Reshaping an antibody's interface with a DUF6932 family protein

The surface this antibody covers runs from a helical stretch carrying aromatic, small and charged side chains, across strands bearing several aspartates, to a patch of phenylalanines. It belongs to a DUF6932 family protein from Alphaproteobacteria, and the sequence used may be just one domain of it. Every structure and every verdict on binding here comes from prediction, not measurement.

Target: MAIPQFNQHGLLPEGVHDCTFLEAQAFLCSNEHRSAIWARLQRFLDWAAAFPRPAAFLIDGSYVTDKPLPNDVDVIVDVTSCSTEQQKQWFAVWAEQHEFAKLTFSVDFYPFAIGLGSDFSAFFQYVRIEEALRRGIAPTVRKGILKVAR

Starting antibody Fv: VH: EVQLVESGGGLVQPGGSLRLSCAASGFTFSRYDMNWVRQAPGKGLEWVSYIDSSGSTTYYADSVKGRFTISRDNAKNSLYLQMNSLRAEDTAVYYCARELETRSRRVKRISLAYWGQGTLVTVSS VL: DIVMTQSPLSLPVTPGEPASISCRSSQSLLHDFNYNFLDWYLQKPGQSPQLLIYLGFVNASGVPDRFSGSGSGTDFTLKISRVEAEDVGVYYCMQSRGPPTFGQGTRLEIK

Co-folded model of the target and the binder:
């Protein structure tokens, strides 16, 4: 599947866009700074391999925009298909090691399980207010995110 | 081994002051947000105050706001609660508590993983 | 402030039997559609409180699997599948969606 181009506001079109790891890398690594963030994301994924395998990782935040110098990457860890015990393990990792991952890999990760009506678009596809103001768009405008199958 | 030891409790008259201390050991104190929780004799738990790992951000329960001051000295691995203008309803065992995670800027929650043994404050005329 | 209401307030149990404690909040504790900011604590006789369950359902380190948390939004349940003598004490729920507040406590006793 091809990742769509950024729209006129520098955002992915609304929706969850499936892609391969190589497609995401080619799309996101547009300069040396962004390539360095990608390298840290790869180290995060290696570290995360110690925990139960999620159905997917979704990539979000300013890294998945036309921003040339994003500071970090937001990663959603889709644990919906994990057993309850595996989900508990991921939430414990998040509760205990979220700051470690942010300092070590520049990754802000969030385990997520679809249950009582959870929807990735309800949280991860909204643009933060300061970013919406900077781009001249309404804060209710939704952006796209990338889903990378592992 | 995580240890938290409170001290400084005692008997005080209404309107008086006390300073509680909590000595921390067995972990990197400066990485963790800290809380005070109290329990009146025979009663339930009541959250009192919060301080972040740097000491720059504090919050207080409405019942103590303006009278109590939380502080920390990361060089001494110590947490403090300065209690002024004490009232009879402040009579309680005061617990020092460490949070489970130092923080996430996007999602702040409080889960109190480790507790001290408490120090009794009695406010009585 | 978010009000936390526990039931029952007193819970006598025969050893080996299950127990269930309910906690309701005056506002939803669900954050980001996935995270319930609800903890369970146990205070055994003469001891400090200890964390049992966080995020509504995650067992704290060292807490046996016979303890489980469930629920979402405003309604939460702590279950003990098989009560043991060491489980005696007062159980509190606590929310941290806003400034922390505790339930009134549920005293679990062995008949």

Numbering runs sequentially along each chain, without an antibody scheme. Antibody residues are labelled heavy-chain or light-chain, and unlabelled numbered residues are the target's. At the start, CDR-H3 reaches from Trp94, Ala95 and Glu99 across to Tyr110 and Asp74. CDR-L1 meets Phe112 and Phe123, while CDR-L2 lies against Lys88 and Phe91. Each mutant is built on and compared with the best design so far, called the reference.

The first mutant, heavy-chain Ser104→His + Arg105→Lys, outperforms the starting design in silico. The serine only grazes His98 and Tyr110, whereas the histidine rests against Trp94 and His98. The arginine brushes Lys102, but the lysine forms salt bridges with Asp72, Asp74 and Asp108. A positive charge among these carboxylates is a plausible source of the gain, although the histidine could contribute too. Both mutations are carried forward.

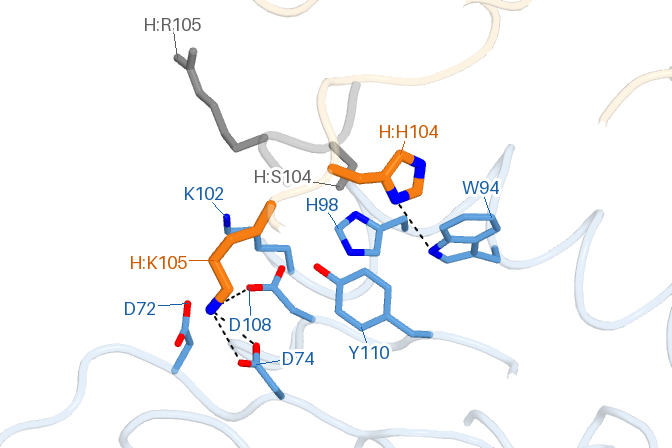
Heavy-chain Ser104→His + Arg105→Lys near Asp72, Asp74, Trp94, His98 and Asp108, with old side chains in gray, new ones in orange and target residues in blue. Only one of the repeated predictions is pictured each time, with dashes for its possible hydrogen bonds; the discussion ignores those that don't recur across predictions.

With heavy-chain His104→Trp + light-chain Asp32→Phe, predicted binding is much weaker. In the reference, the histidine lies against Trp94 and His98, and the CDR-L1 aspartate against Phe123. The mutant cannot be placed reliably on the target, so there are no new contacts to interpret. The larger rings may crowd the interface, but that is a guess. Neither is kept.

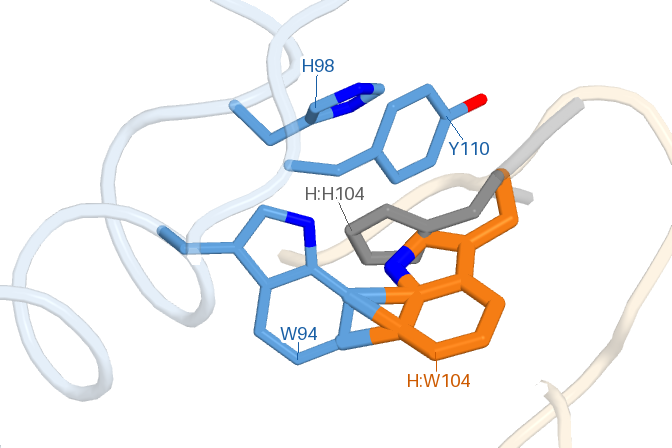
Heavy-chain His104→Trp beside Trp94, His98 and Tyr110.

Heavy-chain Glu101→Met is predicted to be highly beneficial. The glutamate contacts Ala95, and the methionine keeps that contact while reaching Trp94 and His98. Nearby, heavy-chain Thr102 gains hydrogen bonds to His98 and heavy-chain His104 meets Tyr110, though light-chain contacts with Ser118 and Ala92 lapse. A flexible, nonpolar side chain probably suits this site better than a carboxylate, given the surrounding rings and the target's own acidic Glu96 and Glu99. This mutant becomes the reference.

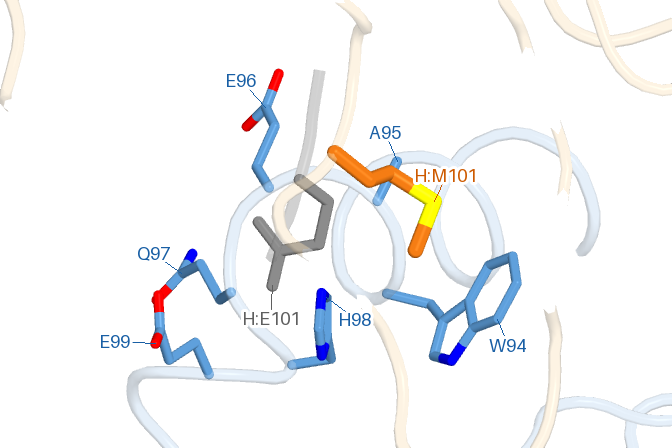
Heavy-chain Glu101→Met against the target segment from Trp94 to Glu99.

The modelled interaction gets weaker with heavy-chain Arg106→Tyr + light-chain Asn34→Gly. Tyrosine preserves the arginine's contact with Tyr110 and removes a positive charge near Arg128, but gives up a salt bridge to Asp60. In CDR-L1, the asparagine leans on Phe112, while the glycine only skims Leu116. Either loss could explain the result, and the reference stands.

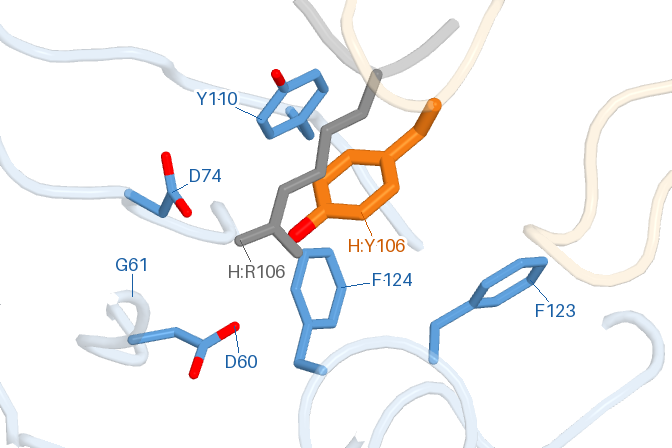
Heavy-chain Arg106→Tyr with Asp60, Asp74 and Tyr110.

Light-chain Asn34→Leu is predicted to be roughly neutral. Leucine retains the contact with Phe112 and adds Phe123 and Phe124, which looks like a good hydrophobic match. However, neighbouring light-chain Phe33 loses those same rings, and heavy-chain His104 loses a hydrogen bond to Trp94. Despite new light-chain contacts with Leu116 and Gly117, the packing seems mostly to be redistributed. The asparagine stays.

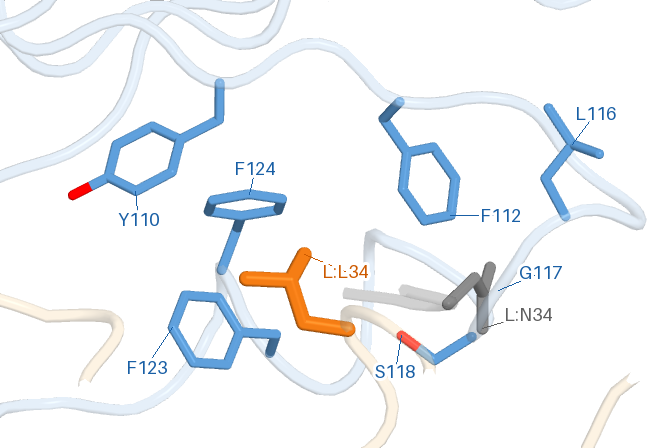
Light-chain Asn34→Leu among Phe112, Phe123 and Phe124.

Heavy-chain Arg106→His + light-chain Asn36→Phe underperforms the reference in silico. Like the tyrosine before it, histidine stays against Tyr110 without bridging to Asp60. The CDR-L1 asparagine has no stable contact, and its replacement hardly reaches Leu116. Light-chain Tyr35 also loses its hydrogen bond to the Pro111 backbone. The arginine's charge appears useful, although neither of its replacements is tested alone. Both mutations are dropped.

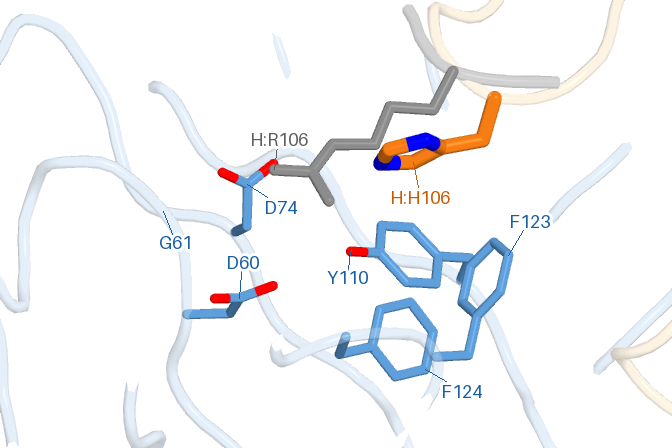
Heavy-chain Arg106→His near Asp60, Asp74 and Tyr110.

Combining heavy-chain Val107→Asn + light-chain Tyr54→Ser is predicted to be very harmful. The valine sits against Trp94, which the polar asparagine scarcely touches. The tyrosine, a framework residue, covers Ala95, while the short serine makes no lasting contact. Both changes strip nonpolar packing from the same helical stretch, and new contacts elsewhere with Phe124 and Ala92 apparently cannot compensate. The reference is unchanged.

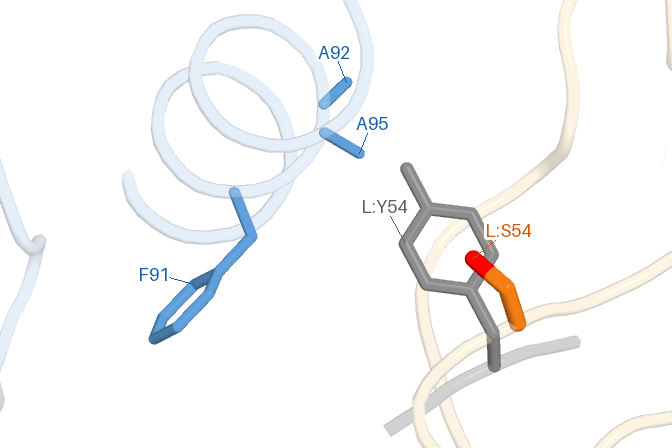
Light-chain Tyr54→Ser opposite Phe91, Ala92 and Ala95.

For heavy-chain His104→Thr + light-chain Phe33→Met, predicted binding is stronger. Threonine keeps His98 and Tyr110 but gives up the histidine's packing and hydrogen bond with Trp94. Methionine keeps Tyr110 and Phe124 but leaves Phe123, and heavy-chain Thr102 loses its hydrogen bonds to His98. The gains lie further along CDR-H3, where heavy-chain Lys105 and heavy-chain Arg106 form backbone hydrogen bonds to Tyr110, and the arginine closes onto Asp74. Perhaps the slimmer side chains let the loop settle against the target's strands. The pair enters the reference, with the credit shared.

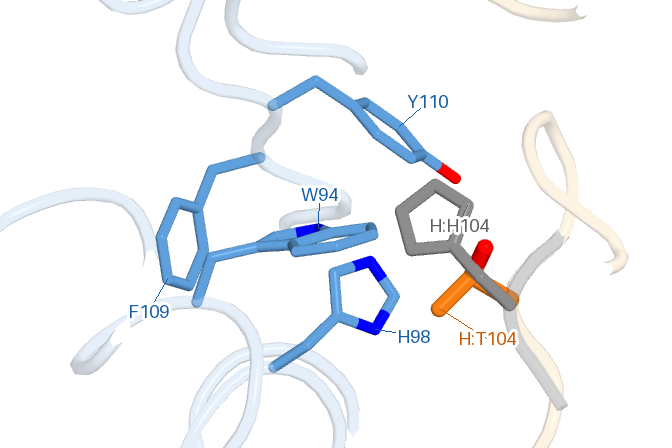
Heavy-chain His104→Thr with Trp94, His98, Phe109 and Tyr110.

Heavy-chain Leu100→Phe + light-chain Leu30→Ala makes the modelled interaction far weaker. The phenylalanine contacts Ala95 just as the leucine does, and the CDR-L1 alanine gives up only a glancing touch on Leu116. Elsewhere, light-chain Asn59 loses its hydrogen bond to Lys88, while CDR-L1 gains contacts with Phe112 and Phe123. These shifts do not readily explain so large a drop. The mutant is set aside.

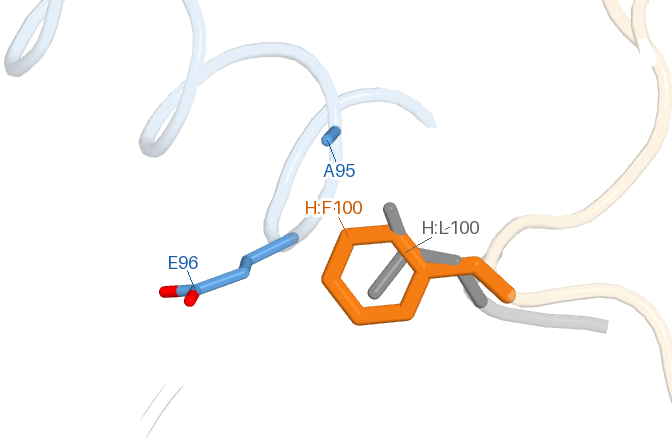
Heavy-chain Leu100→Phe next to Ala95 and Glu96.

Heavy-chain Leu100→Phe + Met101→Trp is predicted to be strongly deleterious. Phenylalanine again finds nothing beyond Ala95. Tryptophan holds Trp94 and Ala95 but lacks the methionine's contact with His98, and the light-chain hydrogen bond to Lys88 disappears again. Rigid rings may fit poorly against this part of the helix. The phenylalanine is a shared suspect in this mutant and the previous one, but it is never isolated. Leucine and methionine remain.

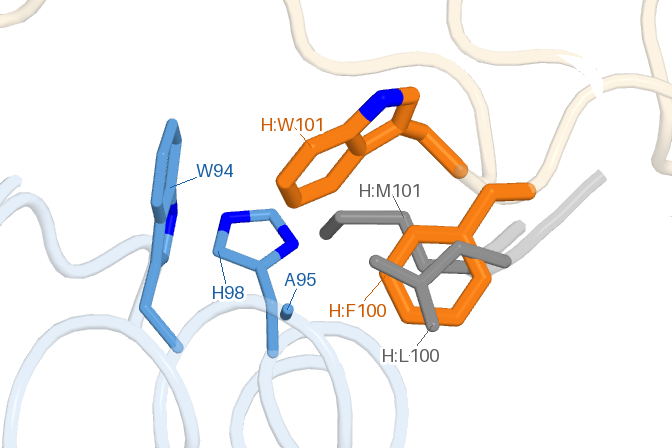
Heavy-chain Leu100→Phe + Met101→Trp beside Trp94, Ala95 and His98.

The mutant carrying heavy-chain Thr102→Ala + Thr104→Ser underperforms by a wide margin in silico. Alanine still touches Glu99 but has no hydroxyl to hydrogen-bond with it. Serine, lacking threonine's methyl group, keeps Tyr110 and loses His98. Heavy-chain Arg31 also stops packing against Glu99, and the bond to Lys88 is lost. Small groups seem to matter in seating this loop, and both threonines stay.

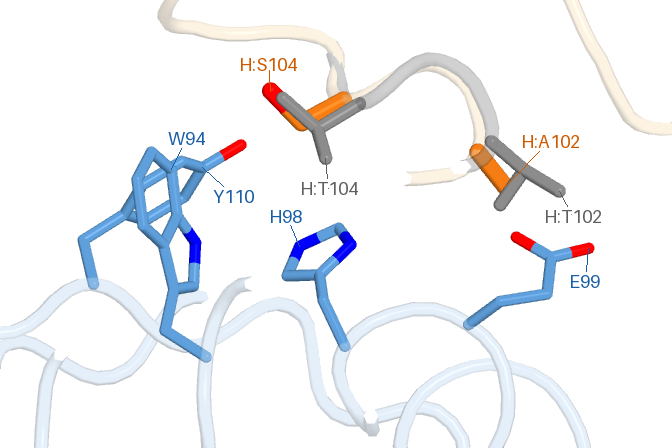
Heavy-chain Thr102→Ala + Thr104→Ser with Trp94, His98, Glu99 and Tyr110.

After heavy-chain Thr102→Tyr + light-chain Asn59→Gln, predicted binding is far weaker. Tyrosine lies against Glu99 without the threonine's hydrogen bond. In CDR-L2, glutamine trades the asparagine's hydrogen bond to Lys88 for a faint contact. Each replacement offers the same kind of polar group on a longer side chain, which probably puts it out of position. Neither is adopted.

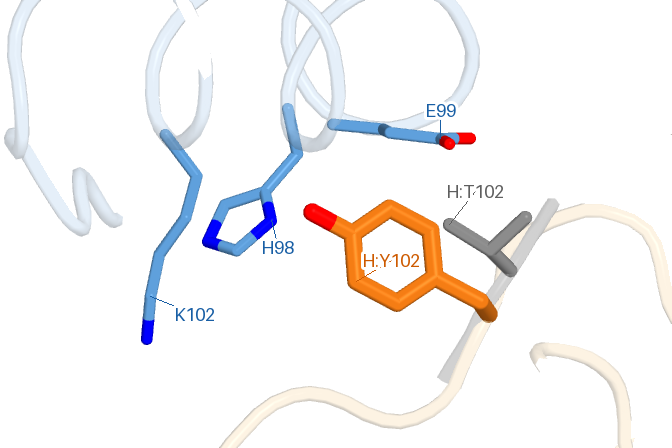
Heavy-chain Thr102→Tyr near His98, Glu99 and Lys102.

Heavy-chain Thr102→Asn + Val107→Tyr is predicted to be markedly harmful. Asparagine preserves both the hydrogen bond and the packing with Glu99. Tyrosine keeps the valine's contact with Trp94 but loses Tyr110, while CDR-L1 gains contacts with Phe112, Ala113 and Phe123. A compact valine may fit between the target's rings better, though the contacts explain the size of the drop poorly and the asparagine cannot be cleared. The reference holds.

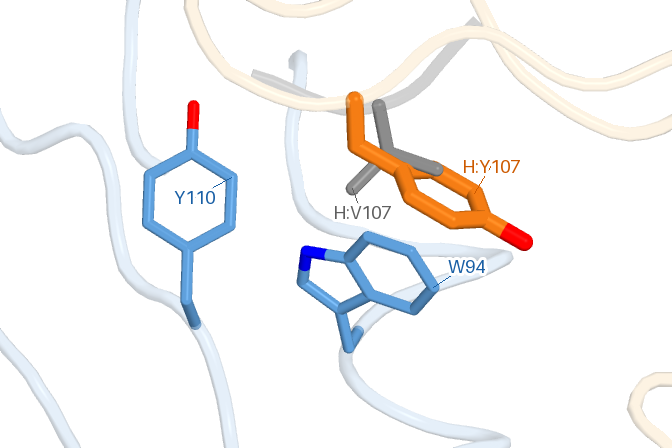
Heavy-chain Val107→Tyr with Trp94 and Tyr110.

With light-chain Met33→Ile + Tyr35→Lys, the modelled interaction gets weaker. Isoleucine meets Phe112 and Phe123 in place of the methionine's Tyr110 and Phe124. The tyrosine lies against Phe91 and Trp94 and hydrogen-bonds to the Pro111 backbone. Lysine keeps only Phe91 of these and bonds to Gln87 instead, and the light-chain bond to Lys88 also goes. Losing a ring that links the helix to a strand is a plausible cost, though the isoleucine may share the blame. Both mutations are discarded.

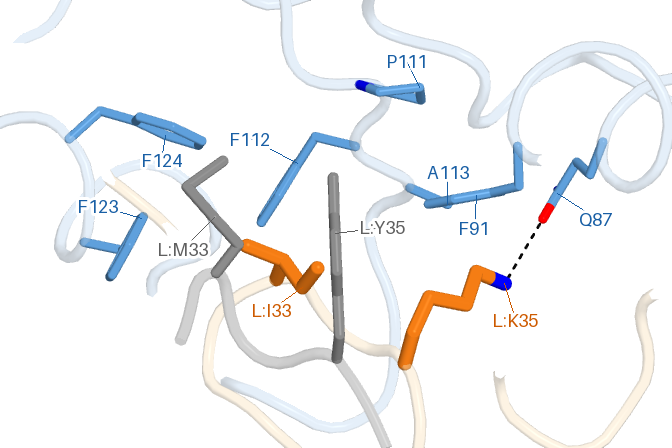
Light-chain Met33→Ile + Tyr35→Lys among Gln87, Phe91, Pro111, Phe112, Phe123 and Phe124.

The best design overall carries heavy-chain Glu101→Met + Ser104→Thr + Arg105→Lys and light-chain Phe33→Met. Its predicted binding is much stronger than that of the starting design, and its interface is modelled with confidence.

Final design: VH: EVQLVESGGGLVQPGGSLRLSCAASGFTFSRYDMNWVRQAPGKGLEWVSYIDSSGSTTYYADSVKGRFTISRDNAKNSLYLQMNSLRAEDTAVYYCARELMTRTKRVKRISLAYWGQGTLVTVSS VL: DIVMTQSPLSLPVTPGEPASISCRSSQSLLHDMNYNFLDWYLQKPGQSPQLLIYLGFVNASGVPDRFSGSGSGTDFTLKISRVEAEDVGVYYCMQSRGPPTFGQGTRLEIK

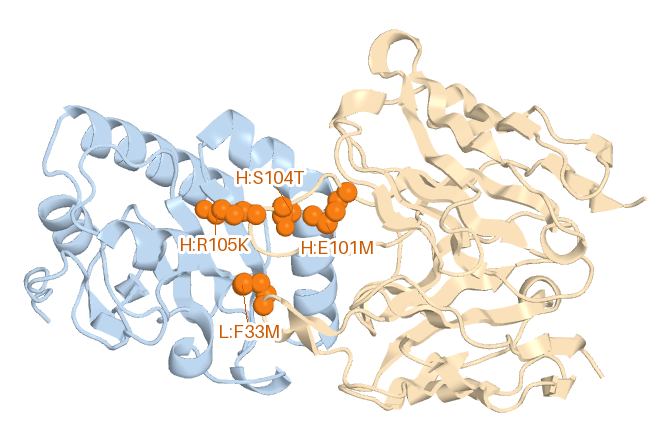
The whole final complex, with the target in pale blue, the antibody in pale orange and the side chains that differ from the start as orange spheres.

Against this target, the predictions favor a CDR-H3 that matches two neighbouring surfaces. Along the helical stretch, they favor leucine at heavy-chain position 100, a flexible, nonpolar methionine at 101 against Trp94, Ala95 and His98, and compact threonines at 102 and 104, the first bonding to Glu99 and the second touching His98 and Tyr110. Toward the strands, they favor positive charge, with heavy-chain Lys105 meeting Asp72, Asp74 and Asp108, and heavy-chain Arg106 meeting Asp60 and Asp74. Small, hydrophobic heavy-chain Val107 spans Trp94 and Tyr110.

The favored light chain supplies mostly nonpolar cover: light-chain Met33 on Tyr110 and Phe124, light-chain Tyr35 on Phe91 and Trp94, and light-chain Tyr54 on Ala95, with light-chain Asn59 bonding to Lys88. Since most mutations come in pairs, the preference for heavy-chain Met101 is the most direct finding. The predictions argue against adding bulky rings to CDR-H3, removing its charge near the aspartates, or changing the reach of well-placed hydrogen-bonding groups, and they show no reward for packing that merely displaces a neighbour's.